Target, an acylphosphatase from Micrococcales: MIRQRVIVHGRVQAVGFRYSALLEAKRLGVAGWIRNRSDGAVEAEIEGDESSVDAMLGWLDDGPPGADVTSISTTDLEPTGERGFRVTG

Starting nanobody, numbered sequentially along the chain: EVQLLESGGGLVQPGGSLRLSCAASGFPFGYHSMSWVRQAPGKGPEWVSGISNNGDKIYYADSVKGRFTISRDNSKNTLYLQMNSLRAEDTAVYYCAREIKYSSDGYKTYRGQGTLVTVSS

In silico complex, binder last:
Amino acid sequence: MIRQRVIVHGRVQAVGFRYSALLEAKRLGVAGWIRNRSDGAVEAEIEGDESSVDAMLGWLDDGPPGADVTSISTTDLEPTGERGFRVTG
Amino acid sequence: EVQLLESGGGLVQPGGSLRLSCAASGFPFGYHSMSWVRQAPGKGPEWVSGISNNGDKIYYADSVKGRFTISRDNSKNTLYLQMNSLRAEDTAVYYCAREIKYSSDGYKTYRGQGTLVTVSS
Repeated sequence: MIRQRVIVHGRVQAVGFRYSALLEAKRLGVAGWIRNRSDGAVEAEIEGDESSVDAMLGWLDDGPPGADVTSISTTDLEPTGERGFRVTG
Repeated sequence: EVQLLESGGGLVQPGGSLRLSCAASGFPFGYHSMSWVRQAPGKGPEWVSGISNNGDKIYYADSVKGRFTISRDNSKNTLYLQMNSLRAEDTAVYYCAREIKYSSDGYKTYRGQGTLVTVSS
């Protein structure tokens, strides 16, 4: 089990990013949350086994159709045991 | 452990063709964008081509457009580069690379050991 905070920069708001991420996180069995930031970025915390978190990271880097991801940053966090994935803002 | 293994390089005459393969393991290949990068002797690395995780976005450097075709088979965890109409300037070591658009210098693009392509008469 690992947990990462992920910041996604680019044209990533108002393109269905958070909803698409919710669907993909459910498919992958990834827990955590996602929100829009006031600076235009999208922020998430993702938790799961190493393979699932790595898959979700690759998905976030590509983004859904209509998004234009220009950069991504990650920070390792301690897992919390959170279950489910939610949109928080 | 991310592992990428390039193969298919060799010696070929100008105008010839080669098909490069990259076998991937140790990560969920179908979720990651991939690219080919080449490095000619005495030169810095040159990005050649990229392909999105599901193959719906494909990009080429101007120097190879119309001659090279990138593709992937996610069921076999394999990336390909079909190289046609090869020229002497295509001589380089070709690397398969996993791409993430990290914003900090501390992140690395994973790449393999490379496969040598020599285009010469």

All structures and binding outcomes here are computed predictions, not laboratory measurements.

## Variant 1: K101H

Binding is evaluated for K101H, in the nanobody's CDR3, and is predicted to suffer greatly. K101 forms a salt bridge and hydrogen bonds with target D61, lies against V69 and T70, and pairs its backbone with that of I72. The histidine variant cannot be placed reliably on the target. A rigid, mostly neutral ring probably fits poorly where a flexible cation sits.

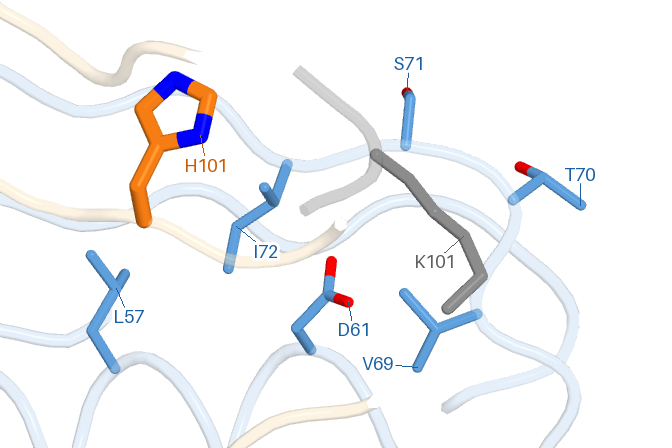
K101H overlaid on the earlier pose, with the old side chain gray, the new one orange and target residues, including D61, V69, T70 and I72, blue. Each close-up shows one of several predicted models, with close polar atoms joined by dashes; the discussion ignores those that don't recur across predictions.

## Variant 2: Y107T

What Y107T does to predicted binding, relative to the parent sequence, is improve it. This CDR3 tyrosine only grazes target T74, and threonine makes no lasting contact. Elsewhere, binder Y31 gains packing and a backbone hydrogen bond with target W59, and binder K57 bonds to the backbone of target A67. The benefit therefore seems indirect. Y107T joins the parent sequence.

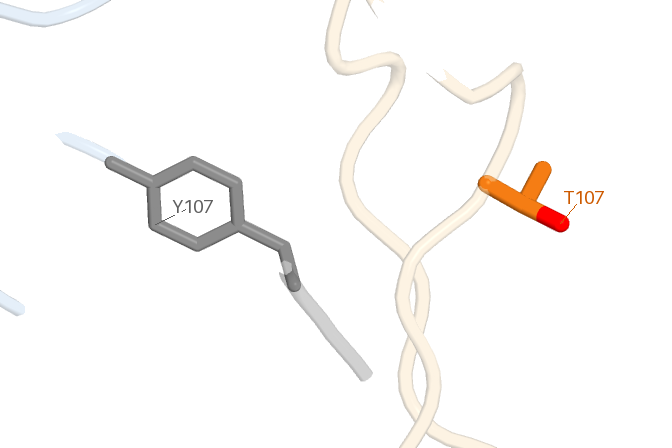
Y107T, with the old binder overlaid on the new pose and no target residue near enough to draw.

## Variant 3: K101R

For K101R, the model expects binding to fall. Arginine keeps the salt bridge to target D61 and adds a hydrogen bond to the V69 backbone, but gives up lysine's packing against D61, V69 and T70. In this parent sequence, fit appears to matter as well as charge.

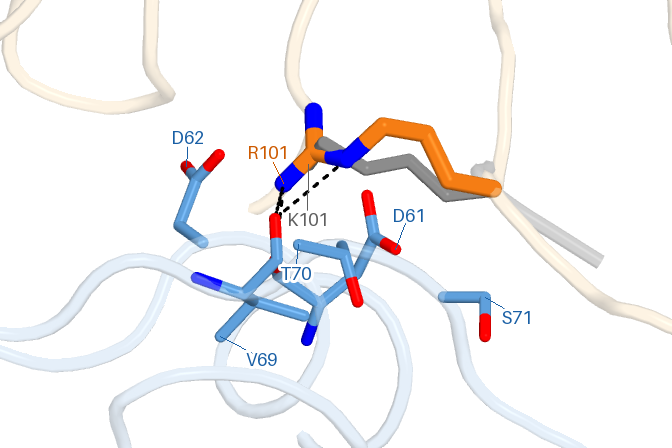
K101R beside target D61, V69 and T70.

## Variant 4: I100Y

The CDR3 change I100Y hurts modelled binding. Isoleucine rests against target L57 and D61, and tyrosine keeps both contacts while also reaching I72. However, backbone hydrogen bonds disappear between binder Y31 and target W59, and between binder S103 and target I72. The larger ring may nudge the loops out of register.

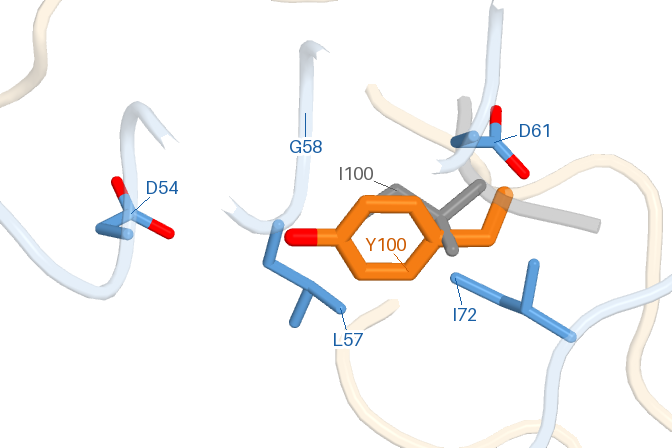
I100Y among target L57, D61 and I72.

## Variant 5: R98I

The predicted effect of R98I, also in CDR3, is to reduce binding sharply. R98 forms a salt bridge with D54 on a target helix, which the short, nonpolar isoleucine cannot do. The variant has no dependable binding pose, suggesting that this charge pair helps anchor the nanobody.

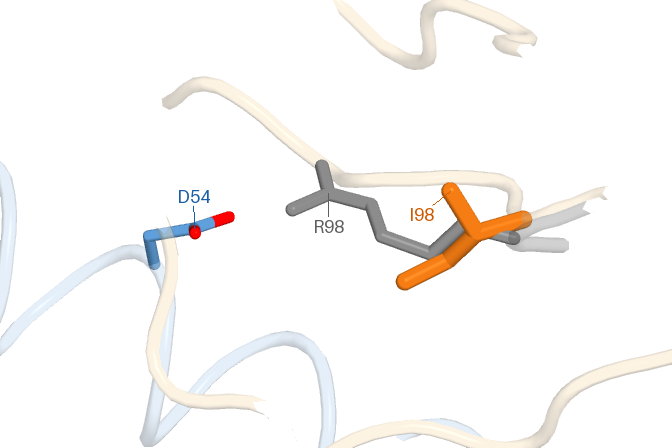
R98I overlaid on the earlier pose, near target D54.

## Variant 6: F27V

For F27V, in CDR1, binding is expected to fall. Phenylalanine only brushes target D54, and valine is just as marginal against S51. Binder H32, however, loses its hydrogen bond to the target D54 backbone and its packing against G58. The phenylalanine may support the loop shape that positions H32.

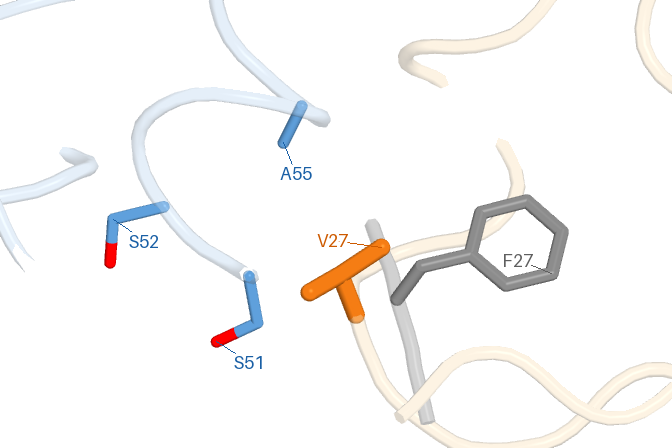
F27V near target S51, S52 and A55, with the old binder overlaid on the new pose.

## Variant 7: S33R

Binding is evaluated for S33R, in CDR1, and the change is predicted to help. Serine hydrogen-bonds to target D62. Arginine instead reaches D61, forming a salt bridge, packing against it and bonding to its backbone. A long cation plausibly suits this acidic patch well enough to offset the hydrogen bonds lost from binder H32 to target D54 and from binder K101 to target D61. S33R is carried forward.

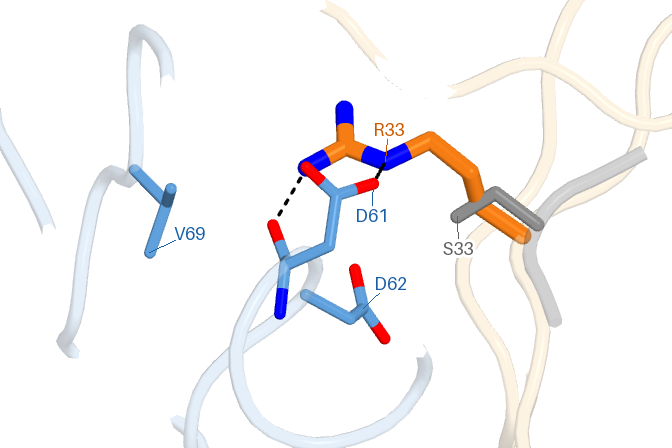
S33R beside target D61, D62 and V69.

## Variant 8: Y102W

What Y102W does to computed binding is reduce it greatly. The CDR3 tyrosine lies against I72 on a target strand, and tryptophan keeps that contact while adding T74. The contacts do not explain the loss.

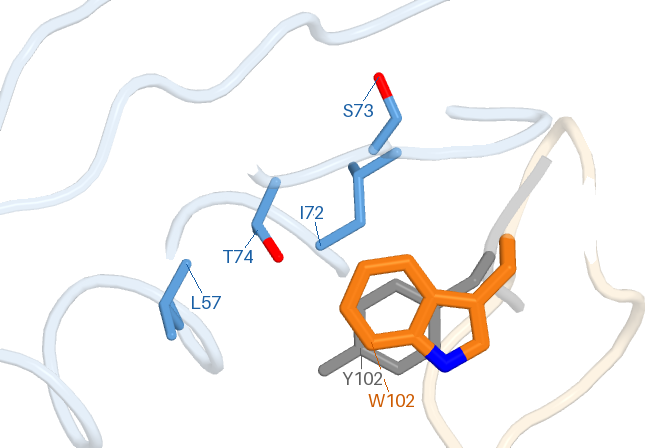
Y102W with target L57, I72, S73 and T74.

## Variant 9: P28I

For P28I, in CDR1, the model expects binding to rise substantially. Proline sits against target D54 and A55, whereas isoleucine contacts only A55. Binder H32 trades its hydrogen bond to the target D54 backbone for one to the side chain, and binder K101 gains hydrogen bonds with target D61 and the V69 backbone. Removing proline's constraint may let the interface settle more favorably. The parent sequence now carries P28I+S33R+Y107T.

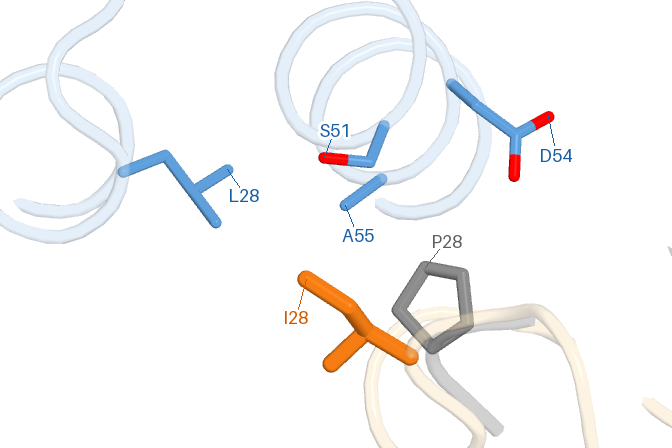
P28I near target L28, S51, D54 and A55.

## Variant 10: R98Y

R98Y is predicted to hurt binding. The salt bridge to target D54 gives way to a glancing contact. Packing is also lost between binder H32 and target G58, and from binder R33 and I100 to target D61. Like isoleucine, tyrosine lacks the positive charge that this position seems to need.

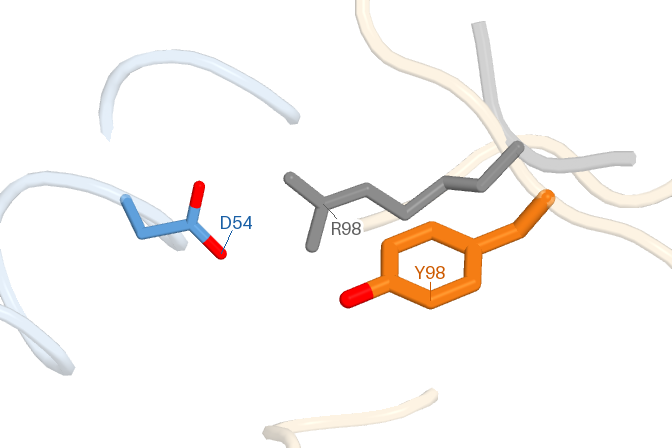
R98Y beside target D54.

## Variant 11: I100S

Relative to the parent sequence, I100S reduces predicted binding. Serine gives up the packing against target L57 and scarcely reaches D61. Binder Y102 picks up contact with L57, but binder R33 loses part of its hold on target D61. Taken with I100Y, this suggests that the site suits a medium-sized hydrophobic side chain.

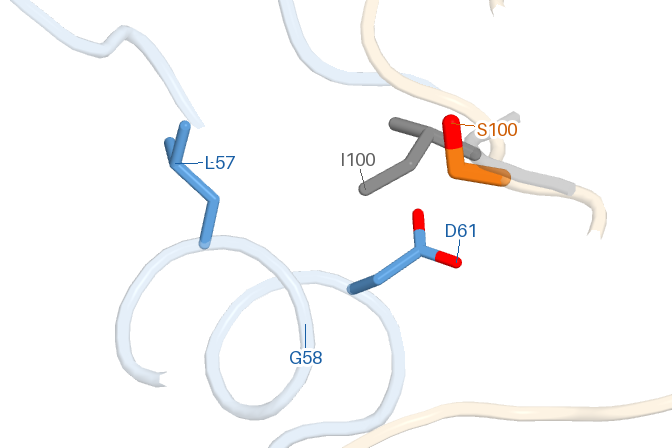
I100S with target L57, G58 and D61.

## Variant 12: K101R

For K101R, now made in the updated parent sequence, binding is expected to hold. Here lysine has no salt bridge to target D61. Arginine forms one and adds backbone pairing with target I72, though it loses contact with T70. Meanwhile binder R33 loses its own contacts with D61, so the two arginines may compete for one aspartate. Lysine stays, and the contrast with variant 3 shows that a change's effect can depend on its background.

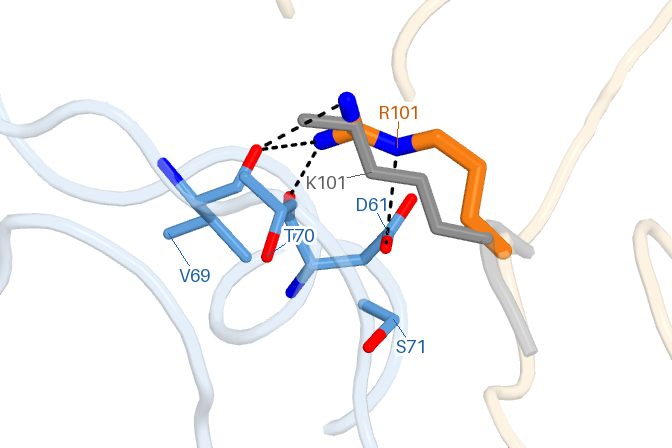
K101R near target D61, V69, T70 and S71.

## Variant 13: K101A

Binding is evaluated for K101A and is predicted to weaken. Alanine keeps the hydrogen bond from its backbone to target D61, but loses the packing against D61 and T70 and the bond to the V69 backbone. At target D62, binder N53 gains a hydrogen bond while binder R33 loses a salt bridge present in the parent sequence. The backbone contact alone seems insufficient.

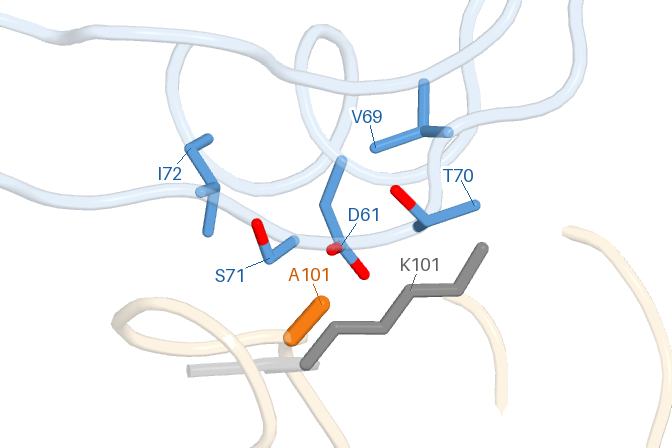
K101A with target D61, V69, T70 and I72.

## Variant 14: K57F

What K57F, in CDR2, does to modelled binding is reduce it. Lysine donates hydrogen bonds to the backbone of target D62 and A67. Phenylalanine has no side-chain donor and finds no stable contact in their place, which probably accounts for the decline.

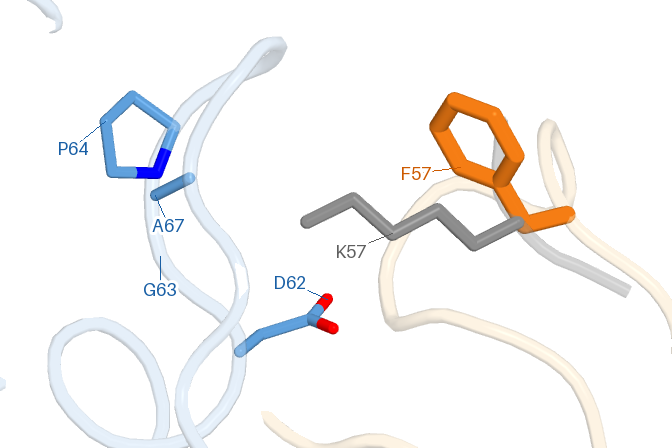
K57F beside target D62, G63, P64 and A67.

## Variant 15: S52E

For S52E, also in CDR2, the model expects binding to fall steeply. Serine lies just within reach of target D62, and the glutamate variant cannot be positioned with confidence. Repulsion from the aspartate and crowding by the longer side chain are both plausible causes.

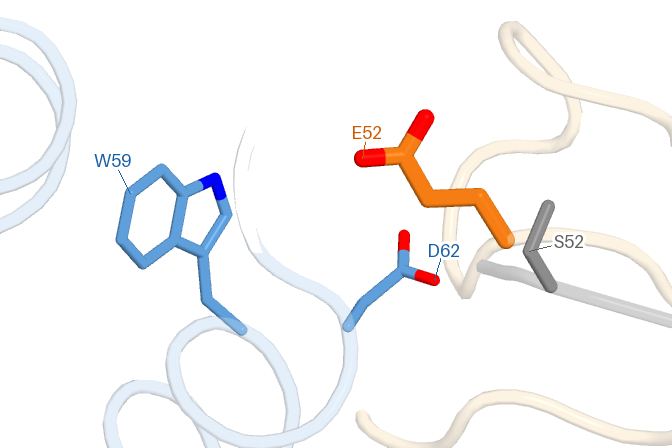
S52E near target W59 and D62.

## Variant 16: Y31W

The CDR1 change Y31W severely hurts predicted binding. Tyrosine nestles among target E24, L28, A55 and W59, and hydrogen-bonds to E24. Tryptophan keeps most of this packing and reaches target R27, but loses E24 entirely. Binder R33 also loses contacts with target D61 and D62. Tyrosine's size and hydroxyl group probably both matter.

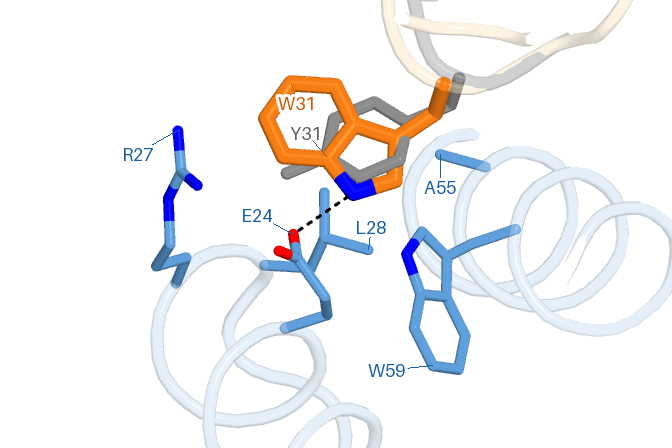
Y31W among target E24, R27, L28, A55 and W59.

## Variant 17: S104H

What S104H does to predicted binding is essentially nothing. This CDR3 serine has no persistent contact, and histidine merely skims target S73, consistent with a position at the rim of the interface. The change is not kept.

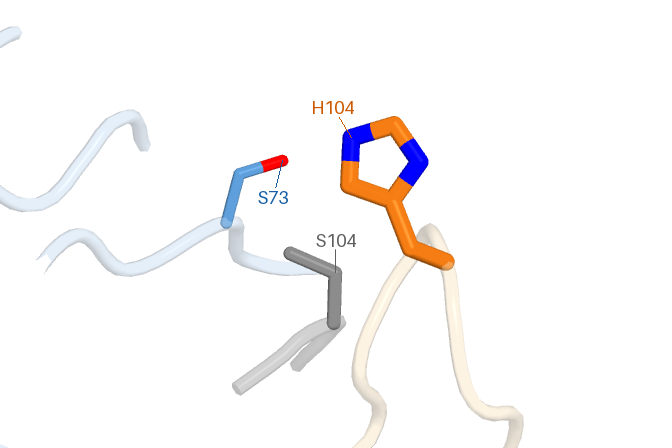
S104H near target S73, with the old binder overlaid on the new pose.

## The resulting design

The best design is P28I+S33R+Y107T. It is predicted to bind far better than the starting nanobody, and its interface is modelled with confidence.

Final sequence: EVQLLESGGGLVQPGGSLRLSCAASGFIFGYHRMSWVRQAPGKGPEWVSGISNNGDKIYYADSVKGRFTISRDNSKNTLYLQMNSLRAEDTAVYYCAREIKYSSDGTKTYRGQGTLVTVSS

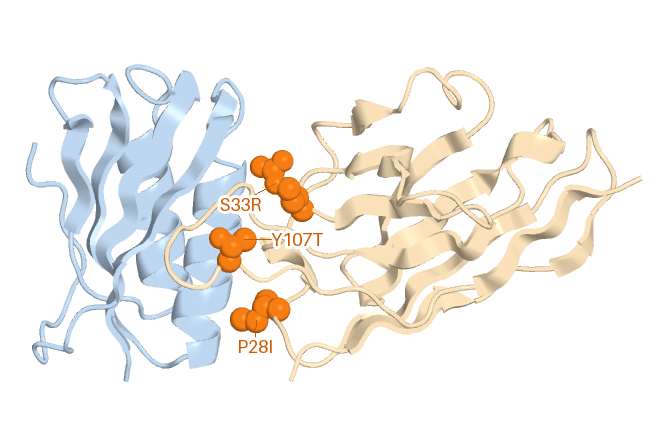
The final complex, with the target pale blue, the binder pale orange and the changed side chains I28, R33 and T107 as orange spheres.

## What this target wants from a binder

The predictions favor positive charges and hydrogen-bond donors facing the target's acidic helical residues D54, D61 and D62. On the binder, R98 and H32 engage the first of these, and R33 spans the other two. Lysines at binder positions 57 and 101 bond to the target's backbone, with arginine an even trade at 101 only in the later background.

For packing, the predictions favor fit over bulk: tyrosine at binder position 31 against target E24, L28, A55 and W59, isoleucine at 100 against target L57, and tyrosine at 102 against target I72. At the binder's margins, they prefer isoleucine to proline at 28, threonine to tyrosine at 107 and phenylalanine to valine at 27, perhaps through effects on other contacts.

The binder changes to avoid, by these predictions, are glutamate at 52, uncharged replacements at 57, 98 or 101, tryptophan at 31 or 102, and a small polar or large aromatic side chain at 100.